# Mutating an antibody Fv against the tail fibre assembly protein gpK

The target is the virus tail fibre assembly protein lambda gpK, from Pseudomonas.

Target sequence: MPYAITQNSWRGVEPGWPIDPGETLVDEIPAWLIEKVALEDQNRDSMAALRLLIEQANTVISPLQAGVDLDEITEEDRALWKAWKRYLIALSKTPEREGWPYAPDWPARPQS

Starting Fv, numbered sequentially along each chain: VH: QVQLVQSGAEVKKPGSSVKVSCKASGYTFSIKQVEWVRQAPGQGLEWMGIIVTQPDVTDYNQRFKGRVTITADESTSTAYMELSSLRSEDTAVYYCARSSRSSYFALALWGQGTLVTVSS VL: DIVMTQTPLSLSVTPGQPASISCRSSQSLLDSNGYILLHWYLQKPGQSPQLLIYEVSKRASGVPDRFSGSGSGTDFTLKISRVEAEDVGVYYCMQSLRTPYTFGQGTKLEIK

Nothing here has been assayed: all structures and effects on binding are a model's predictions.

## Design 1

Q: What do VH D59W and R101M do alongside VL S96D and R98T?

A: The design is far less likely to bind, by the model. In the parent sequence, VH R101 in CDR-H3 forms salt bridges with target E40 and D41, rests against V37 and hydrogen bonds to the N8 backbone. Methionine cannot supply that polar chemistry, but the model cannot place this variant reliably, so the cause stays open.

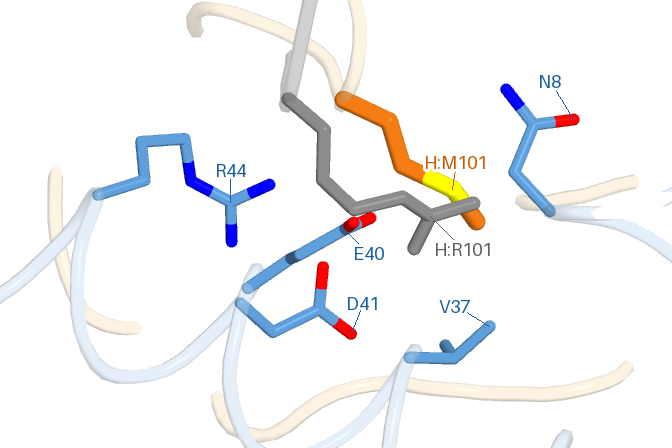
VH R101M laid onto the parent pose near target N8, V37, E40 and D41, with the old side chain gray, the new one orange and target residues blue. Only one of the repeated predictions is pictured each time, with dashes for its possible hydrogen bonds; some don't hold up in repeat predictions, and the text doesn't count them.

## Design 2

Q: How does the Fv fare with VH S100G and R101E plus VL L37P and L97R?

A: The model rates it less likely to bind. VH E101 loses the salt bridges and only grazes target D41, while VL R97 trades a backbone hydrogen bond to target R51 for a like charge beside it. Both may be repelled. VH G100 and VL P37 give up faint contacts, and the pose shifts.

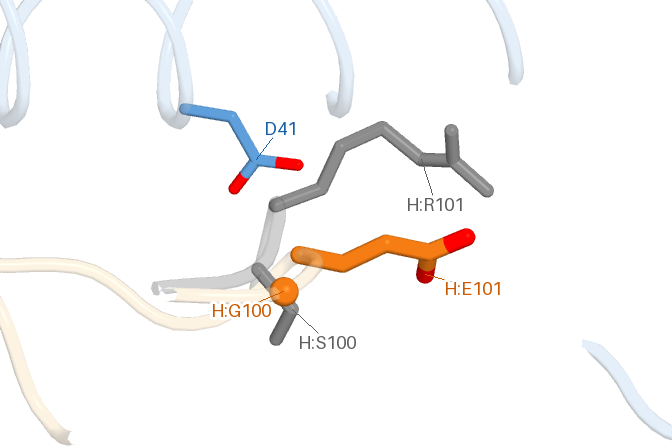
VH R101E and S100G near target D41, with the old binder laid onto the new pose.

## Design 3

Q: What comes of pairing VH P55V with VH F105Y?

A: Binding is predicted to be less likely. In CDR-H2, V55 reaches target A49 and L53 as well as W106, and VH Y105 still lies against target R51. New hydrogen bonds appear elsewhere, but VH V57 loses target L53 and VH T58 loses its backbone bond to target Q56. Proline may help hold this loop in shape.

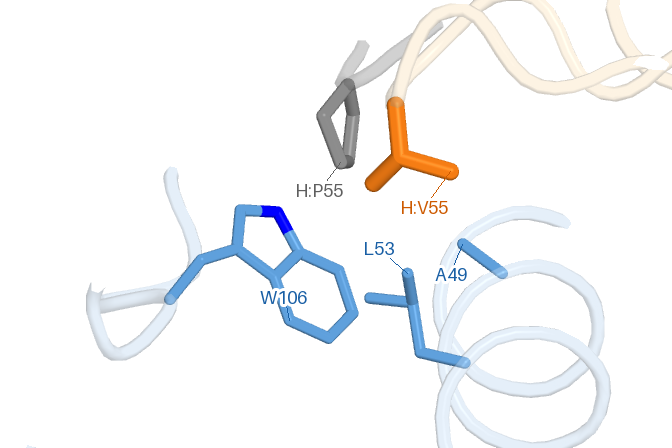
VH P55V beside target A49, L53 and W106.

## Design 4

Q: Do VH K32R and S102E change the prediction?

A: Hardly: the design is about as likely to bind, by the model. In CDR-H1, R32 keeps lysine's contact with target D45 but drops its hydrogen bond to Q42. VH position 102 makes no lasting contact as either residue. The parent sequence stays.

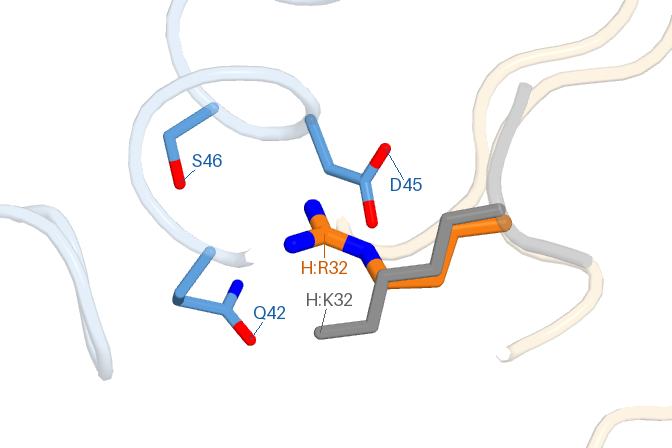
VH K32R near target Q42, D45 and S46.

## Design 5

Q: What about VH F105Y with VL L37F?

A: The modelled chance of binding is essentially unchanged, and neither mutation is kept. VL F37 in CDR-L1 rests against target R51, which leucine only brushed, and VH Y105 preserves phenylalanine's contact there. Extra aromatic surface around this arginine brings no evident gain.

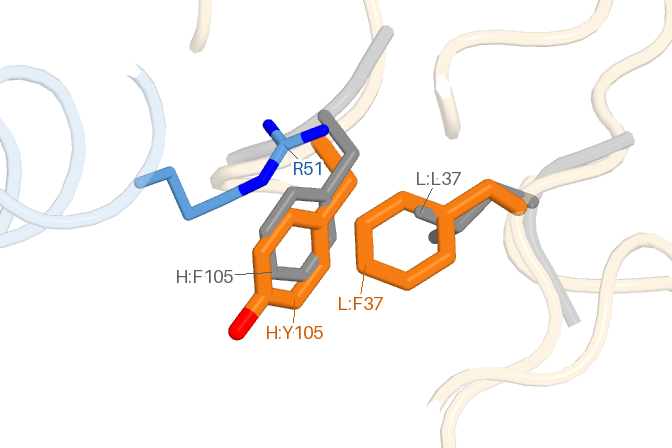
VH F105Y and VL L37F around target R51.

## Design 6

Q: What happens with VH Q33E and R101Y?

A: By the model, the Fv becomes far less likely to bind. No reliable pose emerges, so any explanation is tentative. Tyrosine cannot reproduce arginine's salt bridges to target E40 and D41, and glutamate puts a negative charge where VH Q33 skimmed target D45.

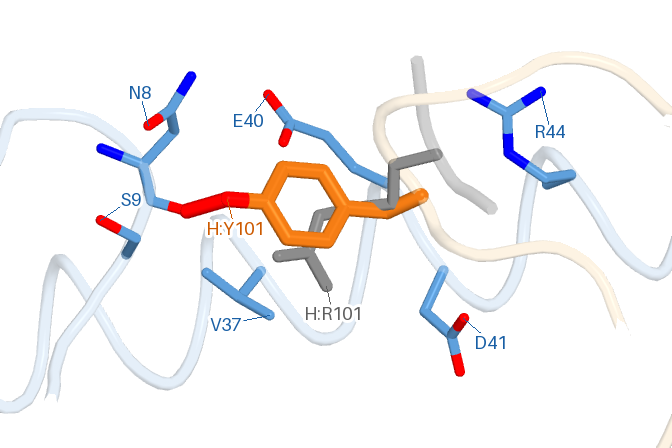
VH R101Y with target N8, V37, E40, D41 and R44.

## Design 7

Q: How do VH S30H, K32H and S99W combine with VL L97E?

A: They leave the design less likely to bind, according to the model. VL E97 gains a salt bridge to target R51, and VH W99 settles against target A48. In CDR-H1, however, H32 lacks the hydrogen bond to target Q42 and H30 makes no lasting contact. Design 4 loses that bond without evident cost, so the contacts do not explain the decline.

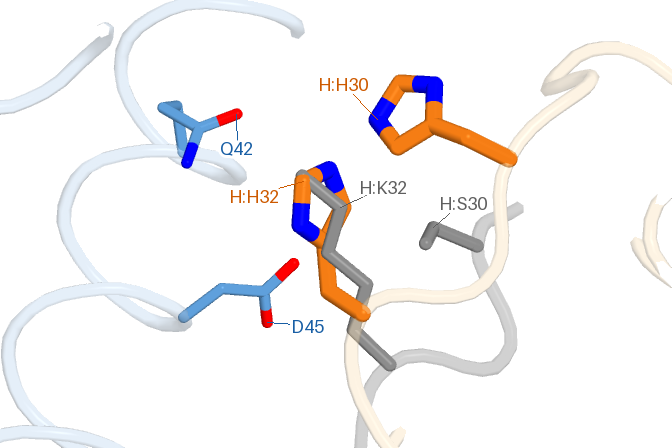
VH K32H and S30H near target Q42 and D45.

## Design 8

Q: Where do VH S99N and F105Y take the design?

A: It is predicted to be neither more nor less likely to bind. VH N99 has no stable partner, and VH Y105 only grazes target R44 and R51. CDR-H3 gains hydrogen bonds to target R44 while VH K32 loses its bond to target Q42, perhaps an even trade. The parent sequence is retained.

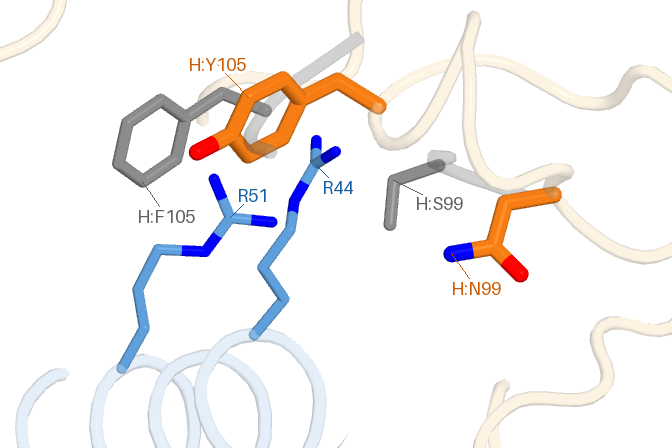
VH F105Y and S99N near target R44 and R51.

## Design 9

Q: What is the effect of VH Y104F and F105R?

A: The model finds binding less likely. VH F104 still leans on target R44 but, lacking the hydroxyl, loses the hydrogen bond to N43. VH R105 brings a positive charge against target R51, a plausible source of repulsion, and VL T99 loses part of its hold on target E55.

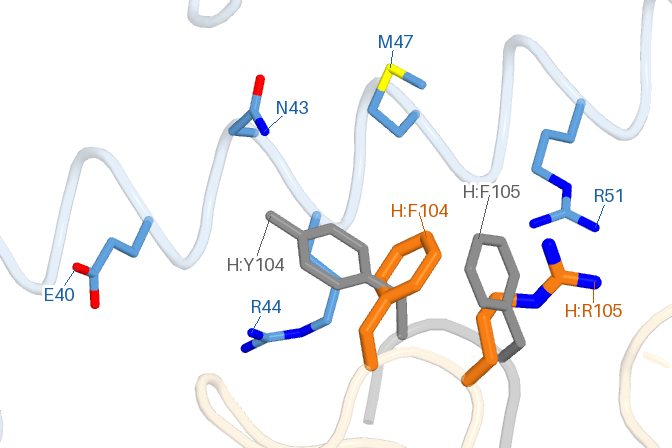
VH Y104F and F105R with target N43, R44, M47 and R51.

## Design 10

Q: What if CDR-H3 carries VH R101F and Y104P?

A: This Fv is far less likely to bind, by the model. VH F101 touches target V37 and D41 and makes backbone hydrogen bonds to D41 and R44, but the salt bridges and the contacts with N8 and E40 are gone. VH P104 stays against target R44, loses the bond to N43 and may constrain the loop.

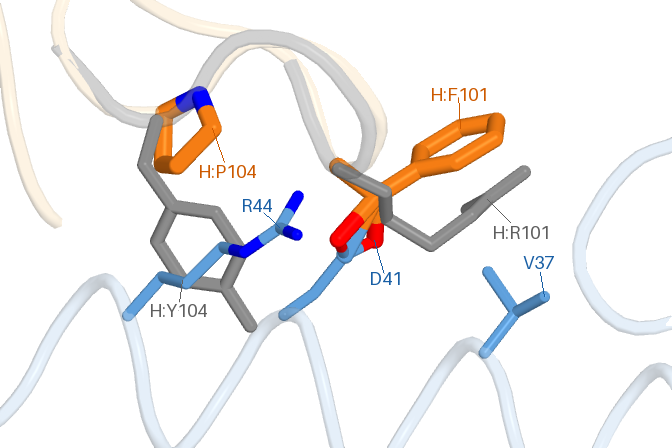
VH R101F and Y104P near target V37, D41 and R44, with the old binder laid onto the new pose.

## Design 11

Q: How does VH S100T do with VL R98H?

A: The predicted likelihood of binding holds level, so the parent sequence stays. In CDR-L3, H98 now presses against target E55 and hydrogen bonds to it, while neighbouring VL T99 gives up similar contacts. One residue seems simply to replace another. VH T100, like serine, only brushes target R44.

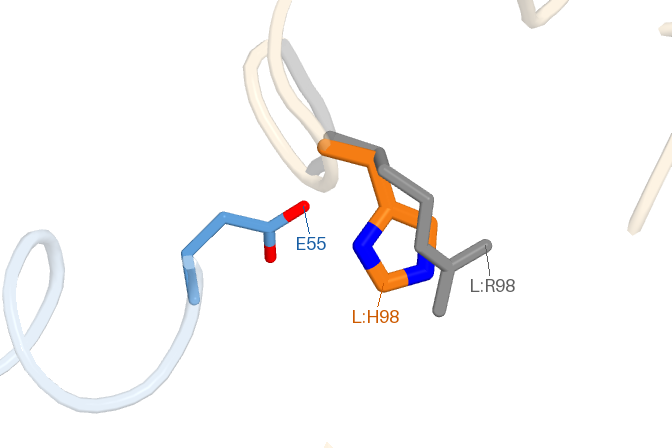
VL R98H beside target E55.

## Design 12

Q: What happens when VH K32R and F105Y come together?

A: The design is more likely to bind, by the model, and becomes the parent sequence. VH R32 lies along target Q42 and D45 and hydrogen bonds to S46, a bond absent in design 4. VH Y105 stays on target R51. Arginine's longer reach may help, but neither mutation brings a gain with its earlier partners, so the credit belongs to the pair.

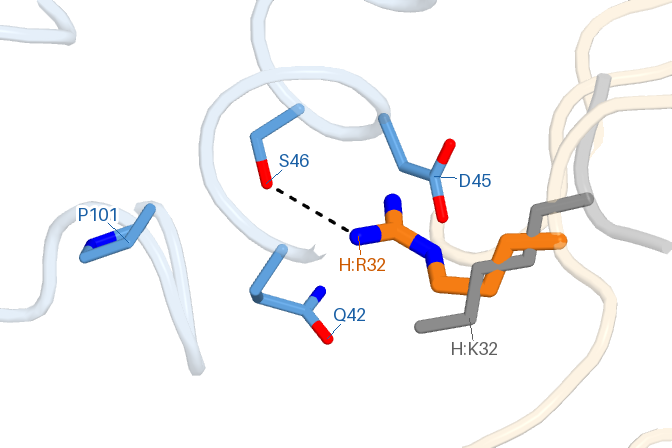
VH K32R with target Q42, D45, S46 and P101.

## Design 13

Q: How does this parent sequence respond to VH R101K and Y105R?

A: It becomes less likely to bind in the model, and both mutations are dropped. VH K101 keeps the salt bridge to target E40 but loses N8, V37 and D41, suggesting that charge alone does not replace arginine. VH R105 again sits near the like charge of target R51, and VL T99 again loses contacts with target E55.

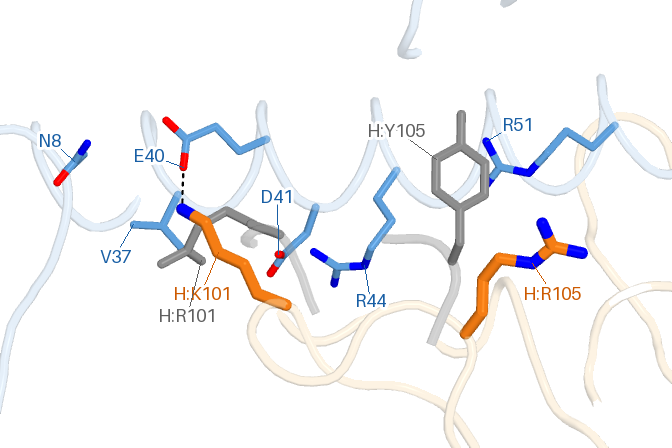
VH R101K and Y105R near target N8, V37, E40, D41 and R51.

## Design 14

Q: What follows from VH R101I and Y104K?

A: The model judges binding more likely, and both mutations enter the parent sequence. VH I101 gives up arginine's polar bonds but still fits against target V37, E40 and D41. VH K104 keeps tyrosine's contact with target R44 and loses the one with M47.

Elsewhere, VH R98 gains a salt bridge to target D41, VH S100 a backbone hydrogen bond to target R44, and VH P55 a contact with target L53. These may offset the losses. Salt bridges from VH position 101 appear dispensable in this setting.

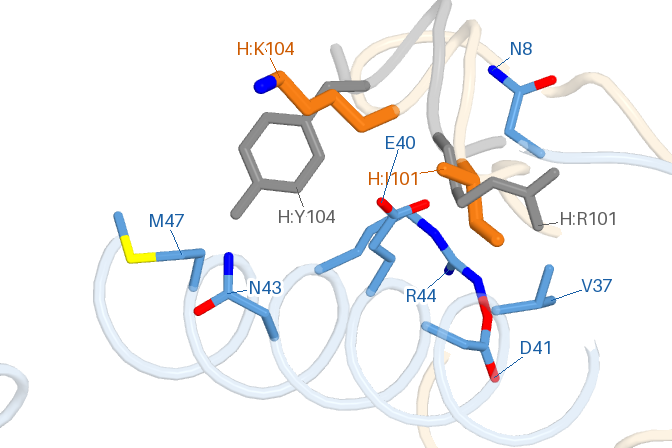
VH R101I and Y104K with target V37, E40, D41, R44 and M47.

## Design 15

Q: What do VH Q33E, Q54N, S99G and I101R do together?

A: The result is more likely to bind, by the model, and all four are kept. VH E33 forms a salt bridge with target R44, despite sitting near acidic D45. VH R101 recovers its bonds to target N8 and E40. VH N54 preserves the backbone bond to target W106, while VH G99 loses serine's hydrogen bond to target R44.

Nearby, VH K104 gains a backbone bond to target R44, VH Y105 reaches target A48, and VL Y101 hydrogen bonds to target R51, although VH Y27 and P55 lose some packing. Better charge pairing may explain the gain, but no mutation is isolated.

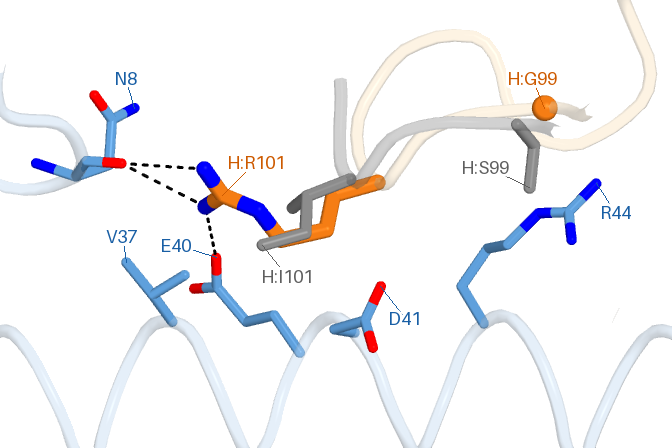
VH I101R and S99G near target N8, V37, E40, D41 and R44.

## The final sequence

Design 15 is the best overall and, by the model, far more likely to bind than the starting Fv. Its interface is confidently predicted. It carries VH K32R, Q33E, Q54N, S99G, Y104K and F105Y, with VL unchanged.

Final sequence: VH: QVQLVQSGAEVKKPGSSVKVSCKASGYTFSIREVEWVRQAPGQGLEWMGIIVTNPDVTDYNQRFKGRVTITADESTSTAYMELSSLRSEDTAVYYCARGSRSSKYALALWGQGTLVTVSS VL: DIVMTQTPLSLSVTPGQPASISCRSSQSLLDSNGYILLHWYLQKPGQSPQLLIYEVSKRASGVPDRFSGSGSGTDFTLKISRVEAEDVGVYYCMQSLRTPYTFGQGTKLEIK

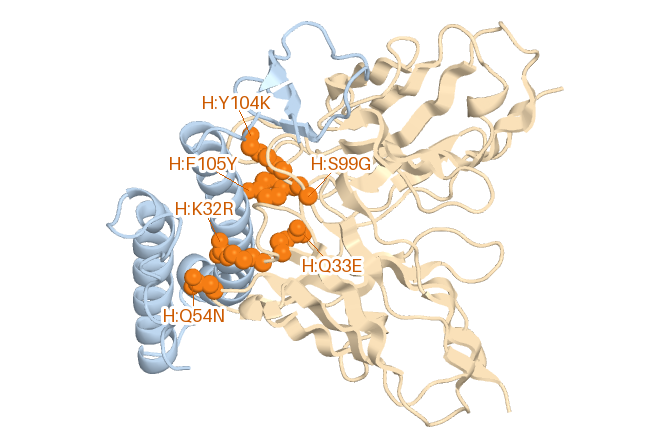
The whole final complex, with the target pale blue, the binder pale orange and side chains that differ from the start as orange spheres.

## What this target wants from a binder

The predictions favor a binder that follows the changing chemistry of the target's helical surface. At target V37, E40 and D41, they favor a VH 101 side chain that lies against all three: arginine, which adds polar bonds, or isoleucine in the company of VH K104. Further along, VH E33 pairs with target R44, VH R98 pairs with target D45, and the long VH R32 hydrogen bonds to target Q42 and S46.

The nonpolar patch of target A48, A49, L52, L53 and W106 suits the compact hydrophobic residues VH I50, V52, P55 and V57. Target R51 is best met by an aromatic ring at VH 105 and by hydrogen bonds from CDR-L3, whose T99 also holds target E55.

The predictions disfavor designs with arginine at VH 105 or VL 97, beside target R51, and those with methionine, glutamate, lysine or an aromatic residue at VH 101. Each of these comes with other mutations, so they are cautions rather than rules. Added contacts alone do not guarantee a predicted gain, so check what each mutation costs its neighbours.